The target was Tdpoz3 from Araneoidea.

Target sequence: MCISNSVVGEMYKADDLKEDFETLYAEGILSDVKLRTANFTFQAHKNILSVRSPVFRAMFTTEMKEKTQECIDIPDLEDDTLHKMLLYVYTNS

Starting nanobody (both chains numbered sequentially): EVQLVESGGGLVQTGDSLRLSCAASGSISSILLMAWFRQAPGKQRELVARVFKSGTIQYADFAKVRFTISRDTAKQTVYLQMSSLRPEDTAVYYCAVERGQERYWGQGTQVTVSS

All structures and effects described here were predicted by computation, and none was measured experimentally.

## Mutant 1

Q101->R yielded a binder predicted to grip the target more firmly than the starting design. In CDR3, Q101 had packed on target S93 and hydrogen-bonded to its backbone. Arginine kept only the packing, so the contacts did not explain the gain. This mutant became the parent.

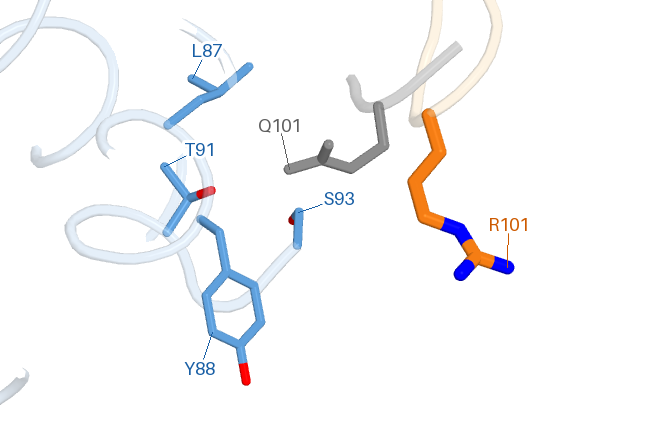
Q101->R near target L87, Y88, T91 and S93, with the old side chain gray, the new one orange and target residues blue. Throughout, dashed lines are the polar contacts of just the one model drawn; the text goes by what most predictions agree on, which may be fewer bonds.

## Mutant 2

Given L32->G + F52->Y + K53->R + Y59->K, the binder was expected to bind far worse than the parent. In CDR1, L32 had packed on target E22 and L87. In CDR2, F52 had lain against target Y25 and A26, K53 had formed a salt bridge with target E19, and Y59 had grazed target F40. The mutant could not be placed reliably. Glycine may have removed useful packing, but no replacement was isolated.

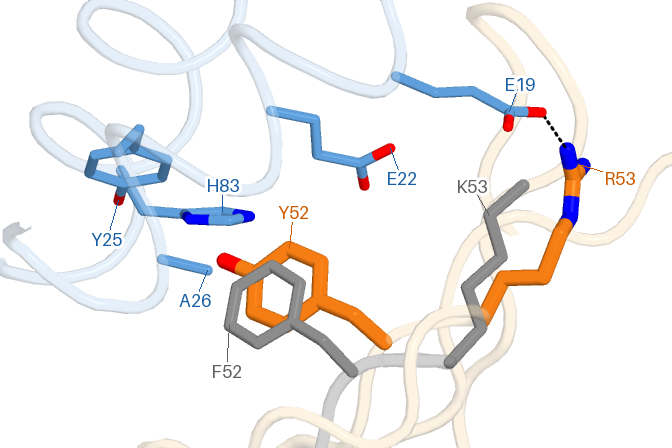
F52->Y and K53->R near target E19, E22, Y25, A26 and H83.

## Mutant 3

The S30->N mutant probably bound about as strongly as the parent. Neither small polar side chain made a lasting target contact from this CDR1 position, and the replacement was not kept.

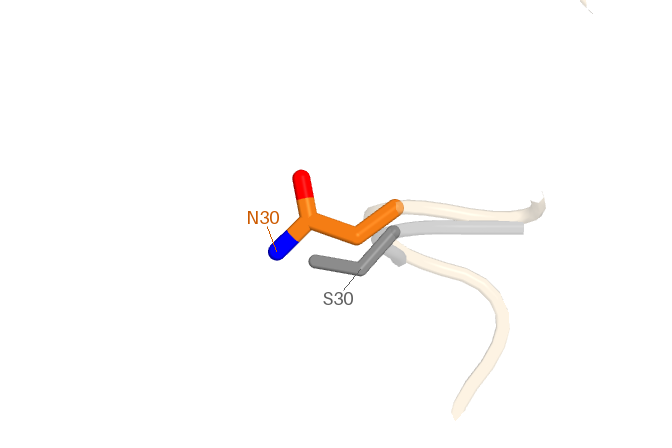
S30->N, with no target residue close enough to be drawn.

## Mutant 4

The computed effect of E98->D + R103->Y on binding was strongly negative. In the parent's CDR3, E98 hydrogen-bonded to target H83 but lay near the like charge of target D80. R103 formed a salt bridge with that aspartate while lying near target K84, also positive. Aspartate shortened one side chain and tyrosine put a bulky neutral ring in place of the other, and no dependable complex emerged. The parent was retained.

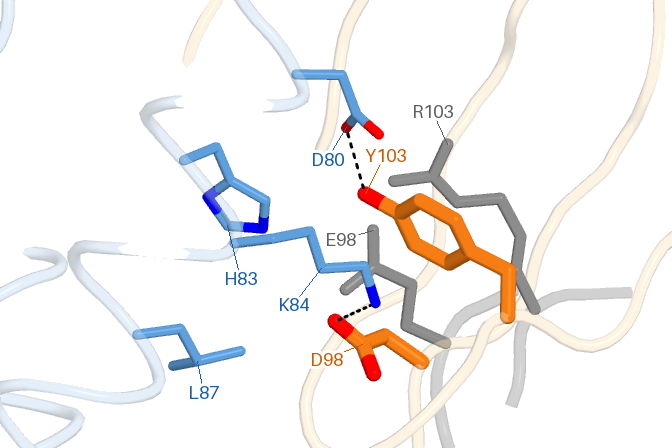
R103->Y and E98->D near target D80, H83, K84 and L87.

## Mutant 5

Y59->W + E98->P + R101->G + R103->T yielded a binder with a much weaker predicted grip than the parent. The replacements enlarged a CDR2 residue that skimmed target F40 and altered the CDR3 residues facing target D80, H83 and S93. Proline cannot offer the side-chain hydrogen bond of E98 and may have distorted the loop, although the binding mode was too uncertain to show this.

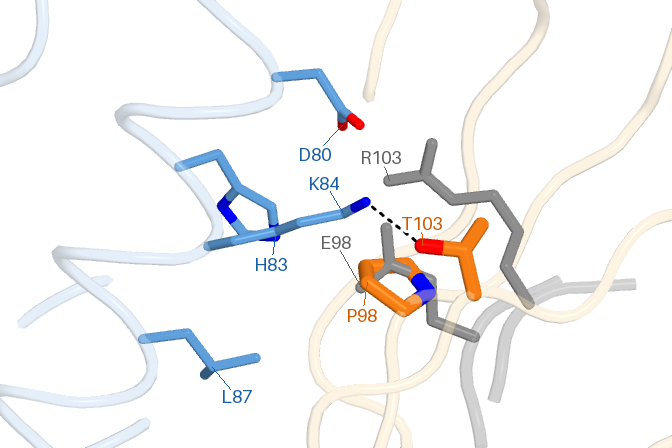
R103->T and E98->P near target D80, H83, K84 and L87.

## Mutant 6

With L32->F + L33->R + R50->Y + F52->T, the binder was predicted to bind worse than the parent. In CDR1, F32 added target H83 to the leucine's contacts, and R33 packed on and hydrogen-bonded to that histidine, which L33 had only brushed. In CDR2, Y50 packed on target F40 instead of H83, while T52 exchanged packing on target Y25 and A26 for a hydrogen bond to E27.

Binder A60 also reached target F40. However, binder K53 lost its salt bridge to target E19, and binder T56 lost its packing on target A26 and E27. These losses along the helix may have outweighed the gains.

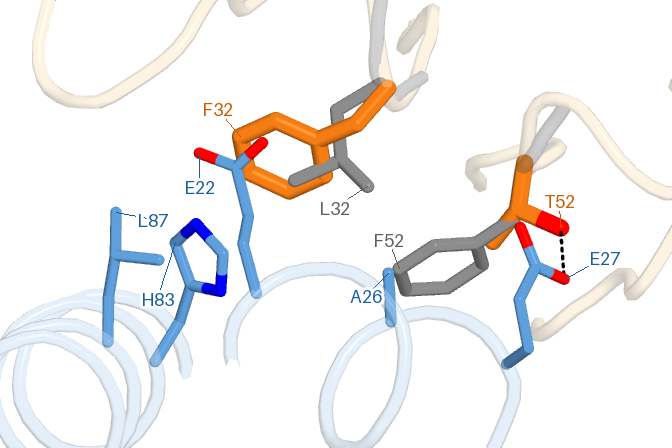
L32->F and F52->T near target E22, A26, E27, H83 and L87, with the old binder laid onto the new pose.

## Mutant 7

The L33->A + F52->L + E98->D + R103->Y mutant probably bound far less strongly than the parent. It shrank the side chains near target H83 (position 33) and Y25 and A26 (position 52), and repeated the CDR3 pair of mutant 4. Again no trustworthy complex was obtained. That pair had been enough to produce this result, so little could be inferred about the other two replacements.

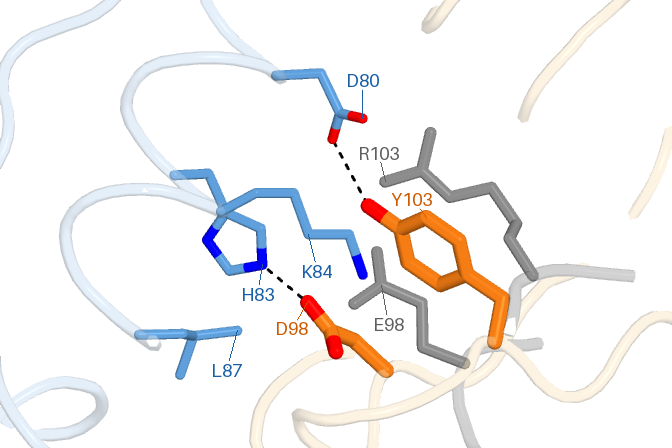
R103->Y and E98->D beside target D80, H83, K84 and L87.

## Mutant 8

The modelled effect of L33->I + S54->R + T56->L + R103->S on binding was strongly negative. In the parent, L33 lightly touched target H83, S54 and T56 of CDR2 lay by target E27, and R103 paired with target D80. Arginine at 54 might in principle have complemented the glutamate, but the mutant had no well-defined position on the target and the cause remained unresolved.

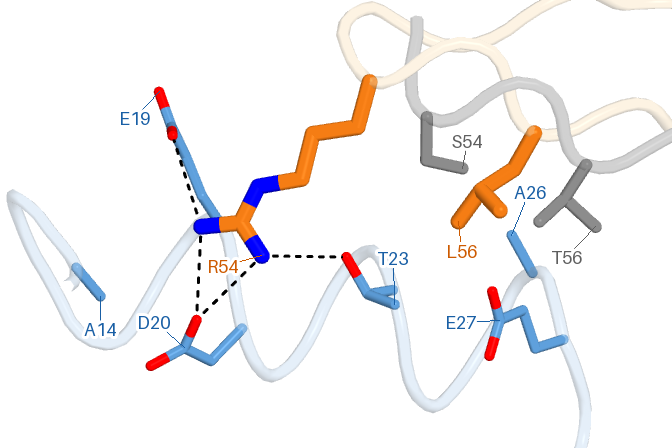
T56->L and S54->R near target A14, E19, D20, T23, A26 and E27.

## Mutant 9

F52->A + R101->G yielded a binder predicted to hold the target more firmly than the parent. The binder shifted, with A52 packing on target E27 rather than Y25 and A26, and G101 leaving target S93 to lie loosely near E22 and L87. Binder L33 now packed on target A26, and binder R50 hydrogen-bonded to target Y25 and packed on F40.

Binder L32, R50 and K53 gave up packing on target L87, packing on H83 and the salt bridge with E19, respectively. Removing two large side chains may have permitted a better overall fit, though their contributions were not separated. This mutant became the parent.

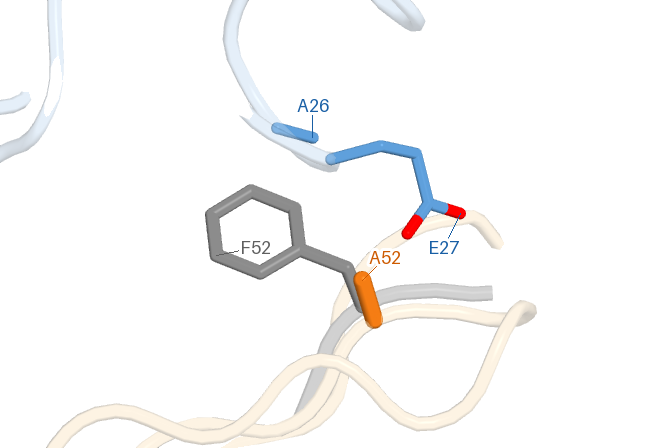
F52->A near target A26 and E27, with the old binder laid onto the new pose.

## Mutant 10

Given L32->H + L33->V + Y59->M + G100->P, the binder was expected to bind far worse than the new parent. L32 and L33 had packed on target E22 and A26, while Y59 had skirted target N39 and F40, and G100 of CDR3 had skirted target E22. No reliable arrangement was found. Poorer CDR1 packing or a proline-stiffened CDR3 could have been responsible.

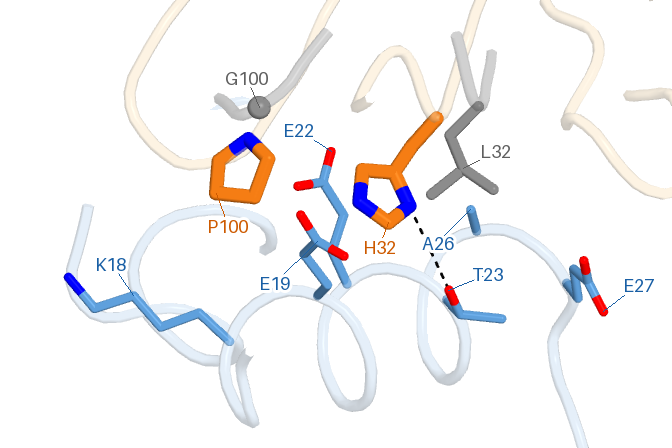
L32->H and G100->P near target K18, E19, E22, T23, A26 and E27.

## Mutant 11

The L32->Y + S54->N + T56->R + Y59->V mutant probably bound much less strongly than the parent. Y32 extended its packing from target E22 to A26 and L87, and position 59 remained peripheral. R56 gained a hydrogen bond to target Q43, and binder Q58 gained one to the backbone of target T41. However, the hydrogen bonds to target E27 from binder S54, T56 and the K53 backbone all disappeared, with N54 and R56 merely packing there. Short hydroxyl side chains thus appeared to suit this glutamate better.

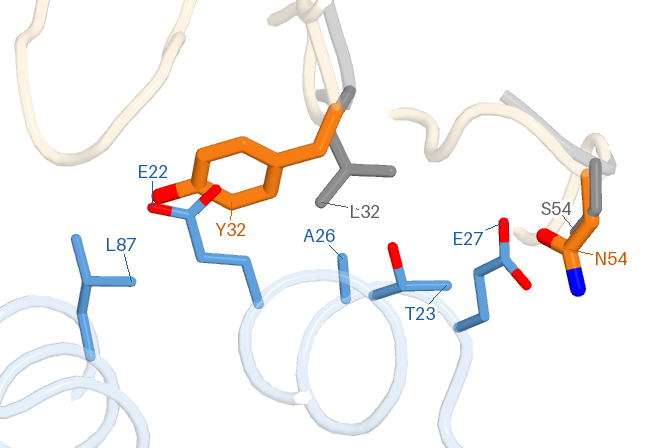
L32->Y and S54->N near target E22, T23, A26, E27 and L87.

## Mutant 12

The predicted effect of A52->W + Q58->M + G100->K + R103->V on binding was strongly negative. Large side chains replaced small ones beside target E27 and E22, and methionine replaced the CDR2 glutamine on target F40. Valine could reproduce neither the salt bridge of R103 to target D80 nor its hydrogen bond to H83. Crowding or lost polar contacts were plausible causes, but the complex was too uncertain to distinguish them.

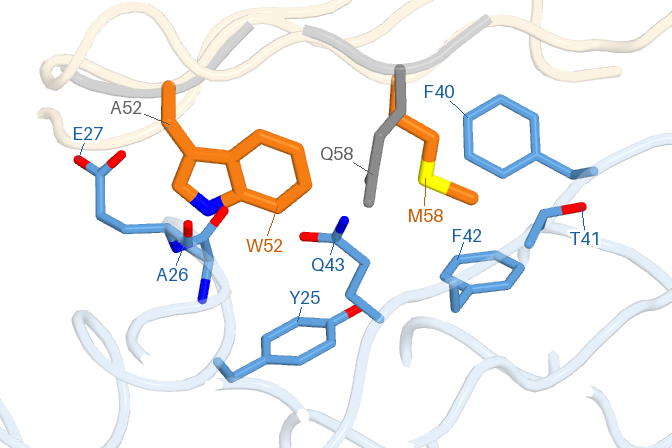
Q58->M and A52->W near target Y25, A26, E27, F40, T41, F42 and Q43, with the mutant laid onto the parent's pose.

## Mutant 13

L32->F + L33->I + T56->E + Y59->R yielded a binder with a far weaker computed grip than the parent. F32 reached target A26 and L87 as well as E22, I33 stayed on target A26, and R59 remained peripheral. Binder A52 and S54 added packing on target A26 and E27, respectively. E56, however, lost the threonine's hydrogen bond to target E27, and the bond from the binder K53 backbone went too. An acid probably made a poor neighbor for that glutamate, and as in mutant 11, extra aromatic packing did not compensate.

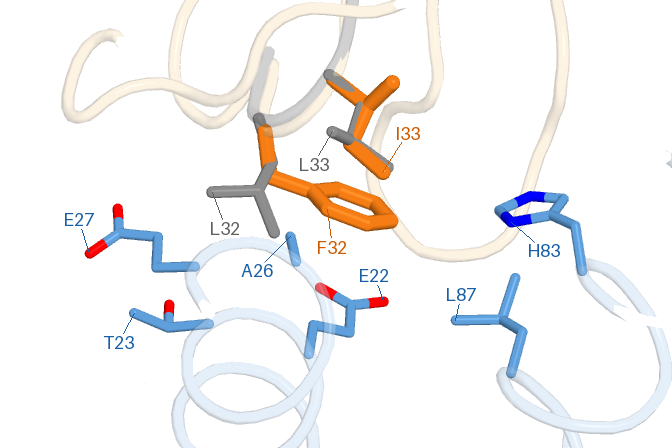
L32->F and L33->I near target E22, T23, A26, E27, H83 and L87.

## Mutant 14

With A52->G + G100->I, the binder was predicted to bind worse than the parent. I100 packed on target K18, E19 and E22, where glycine had made little contact. G52 largely lost the alanine's packing on target E27, and binder S54 lost a hydrogen bond to that residue, although binder T56 gained packing on it. Either a loosened CDR2 or a hydrophobic group among charged residues could have accounted for the decline.

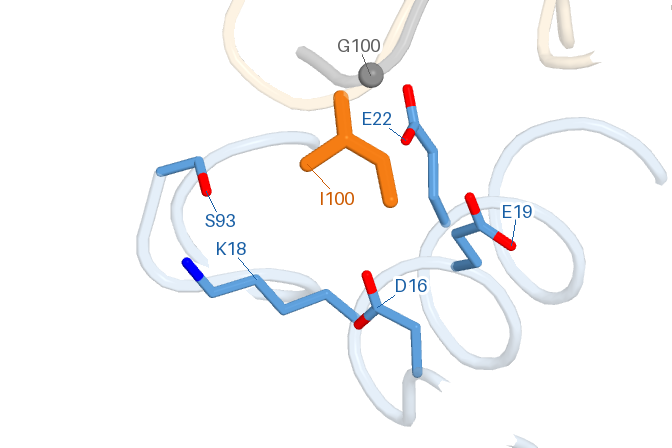
G100->I near target D16, K18, E19, E22 and S93.

## Mutant 15

The S54->T mutant probably bound about as strongly as the parent. Threonine preserved the backbone and side-chain hydrogen bonds to target E27 and added packing there, while binder A52 gained packing on target A26. Keeping the hydroxyl apparently mattered more than adding a methyl group. The parent was retained.

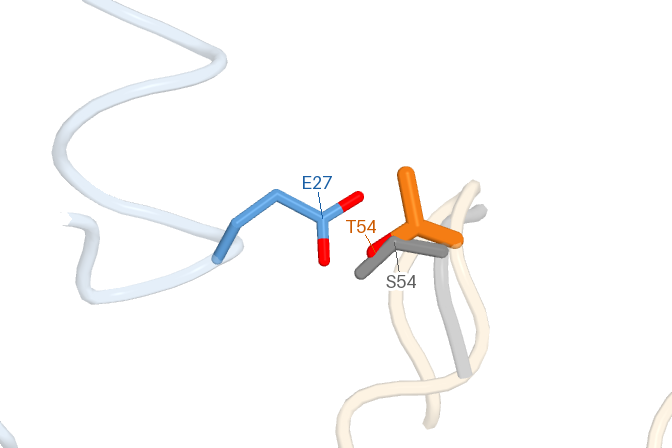
S54->T beside target E27.

## Mutant 16

The computed effect of L32->V on binding was negative. Valine still packed on target E22, and the binder G100 backbone gained hydrogen bonds to target K18 and E22. Binder R103 moved clear of target K84, but binder E98 came near the like charge of target E22. That repulsion, or a poorer fit of the shorter branched side chain, may have caused the loss.

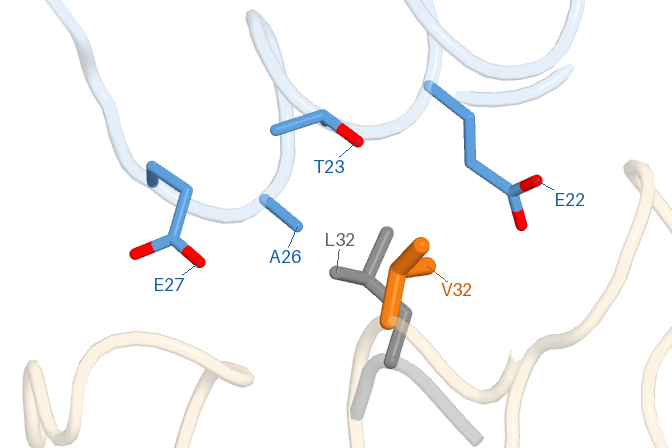
L32->V near target E22, T23, A26 and E27.

## Mutant 17

Q58->N yielded a binder predicted to grip the target less firmly than the parent. Both amides packed on target F40, so the contacts offered no clear explanation. Asparagine, one methylene shorter, may have covered the ring less well.

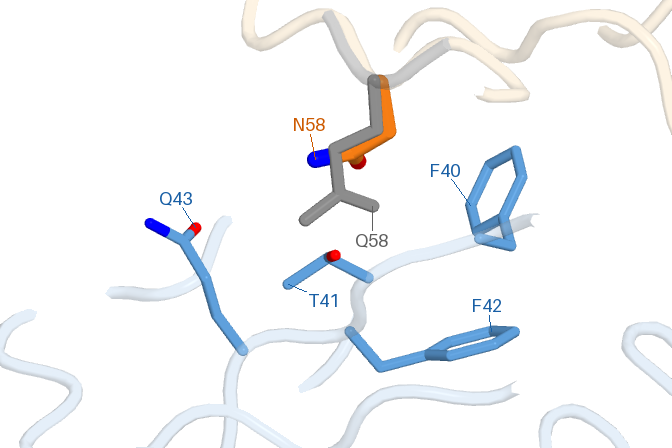
Q58->N near target F40, T41, F42 and Q43.

## Mutant 18

Given S30->N + L33->F + E98->T + R103->N, the binder was expected to bind far better than the parent. N30 only brushed target E19 and E22, whereas F33 extended the leucine's packing on target A26 to Y25 and H83. T98 kept the hydrogen bond to target H83 and added packing on H83 and L87. N103 also bonded to the histidine, giving up both the salt bridge with target D80 and the like-charge encounter with K84.

In the framework, Q44 packed on target E78, E46 hydrogen-bonded to target N39, and L47 formed a backbone hydrogen bond with target D79. Binder R50 lost its contacts with target F40 and H83, and the K53 backbone lost its bond to target E27. An aromatic ring and two compact neutral residues around the histidine may have allowed closer seating, but the gain could not be assigned to one replacement. This mutant was kept.

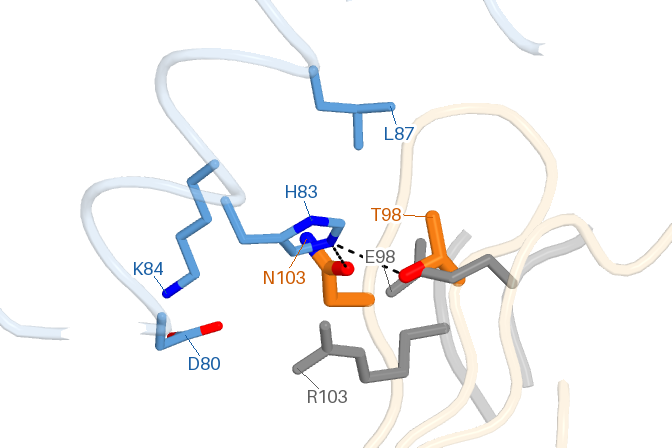
R103->N and E98->T near target D80, H83, K84 and L87.

## Final design and target preferences

Mutant 18 was the best design overall, with a confidently modelled interface and far stronger predicted binding than the starting nanobody. It carried S30->N + L33->F + F52->A + E98->T + Q101->G + R103->N.

Final sequence: EVQLVESGGGLVQTGDSLRLSCAASGSISNILFMAWFRQAPGKQRELVARVAKSGTIQYADFAKVRFTISRDTAKQTVYLQMSSLRPEDTAVYYCAVTRGGENYWGQGTQVTVSS

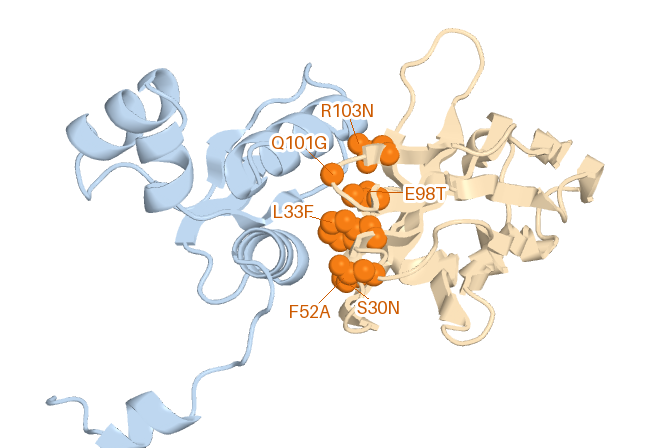
The final complex, with the target pale blue, the binder pale orange and side chains differing from the start as orange spheres.

The predictions favored hydrophobic packing on the helical target residues E22, Y25, A26 and H83, supplied by binder L32 and F33, with binder R50 hydrogen-bonding to target Y25. Target E27 was best served by short hydroxyl side chains: serine or threonine at binder position 54 and threonine at 56. Around target H83, the best design used compact neutral hydrogen-bonding residues, T98 and N103, and needed no salt bridge from position 103. Small residues at binder positions 52 and 101 were favored as a pair.

The binder's framework and Q58 carried the rest of the interface. L47, Q58 and A60 covered target F40, and F37 and W105 packed on target D80. E46 and D61 hydrogen-bonded to target N39, and D61 also formed a salt bridge with target R36.

The predictions argued against shortening binder L32 to valine or Q58 to asparagine, and against pairing D98 with Y103. With less certainty, because these replacements came in groups, they disfavored charged residues at binder position 56, aromatics at 32, proline in CDR3 and bulk at 100. Added contacts did not improve predicted binding in mutants where CDR2 side chains lost their hydrogen bonds to target E27.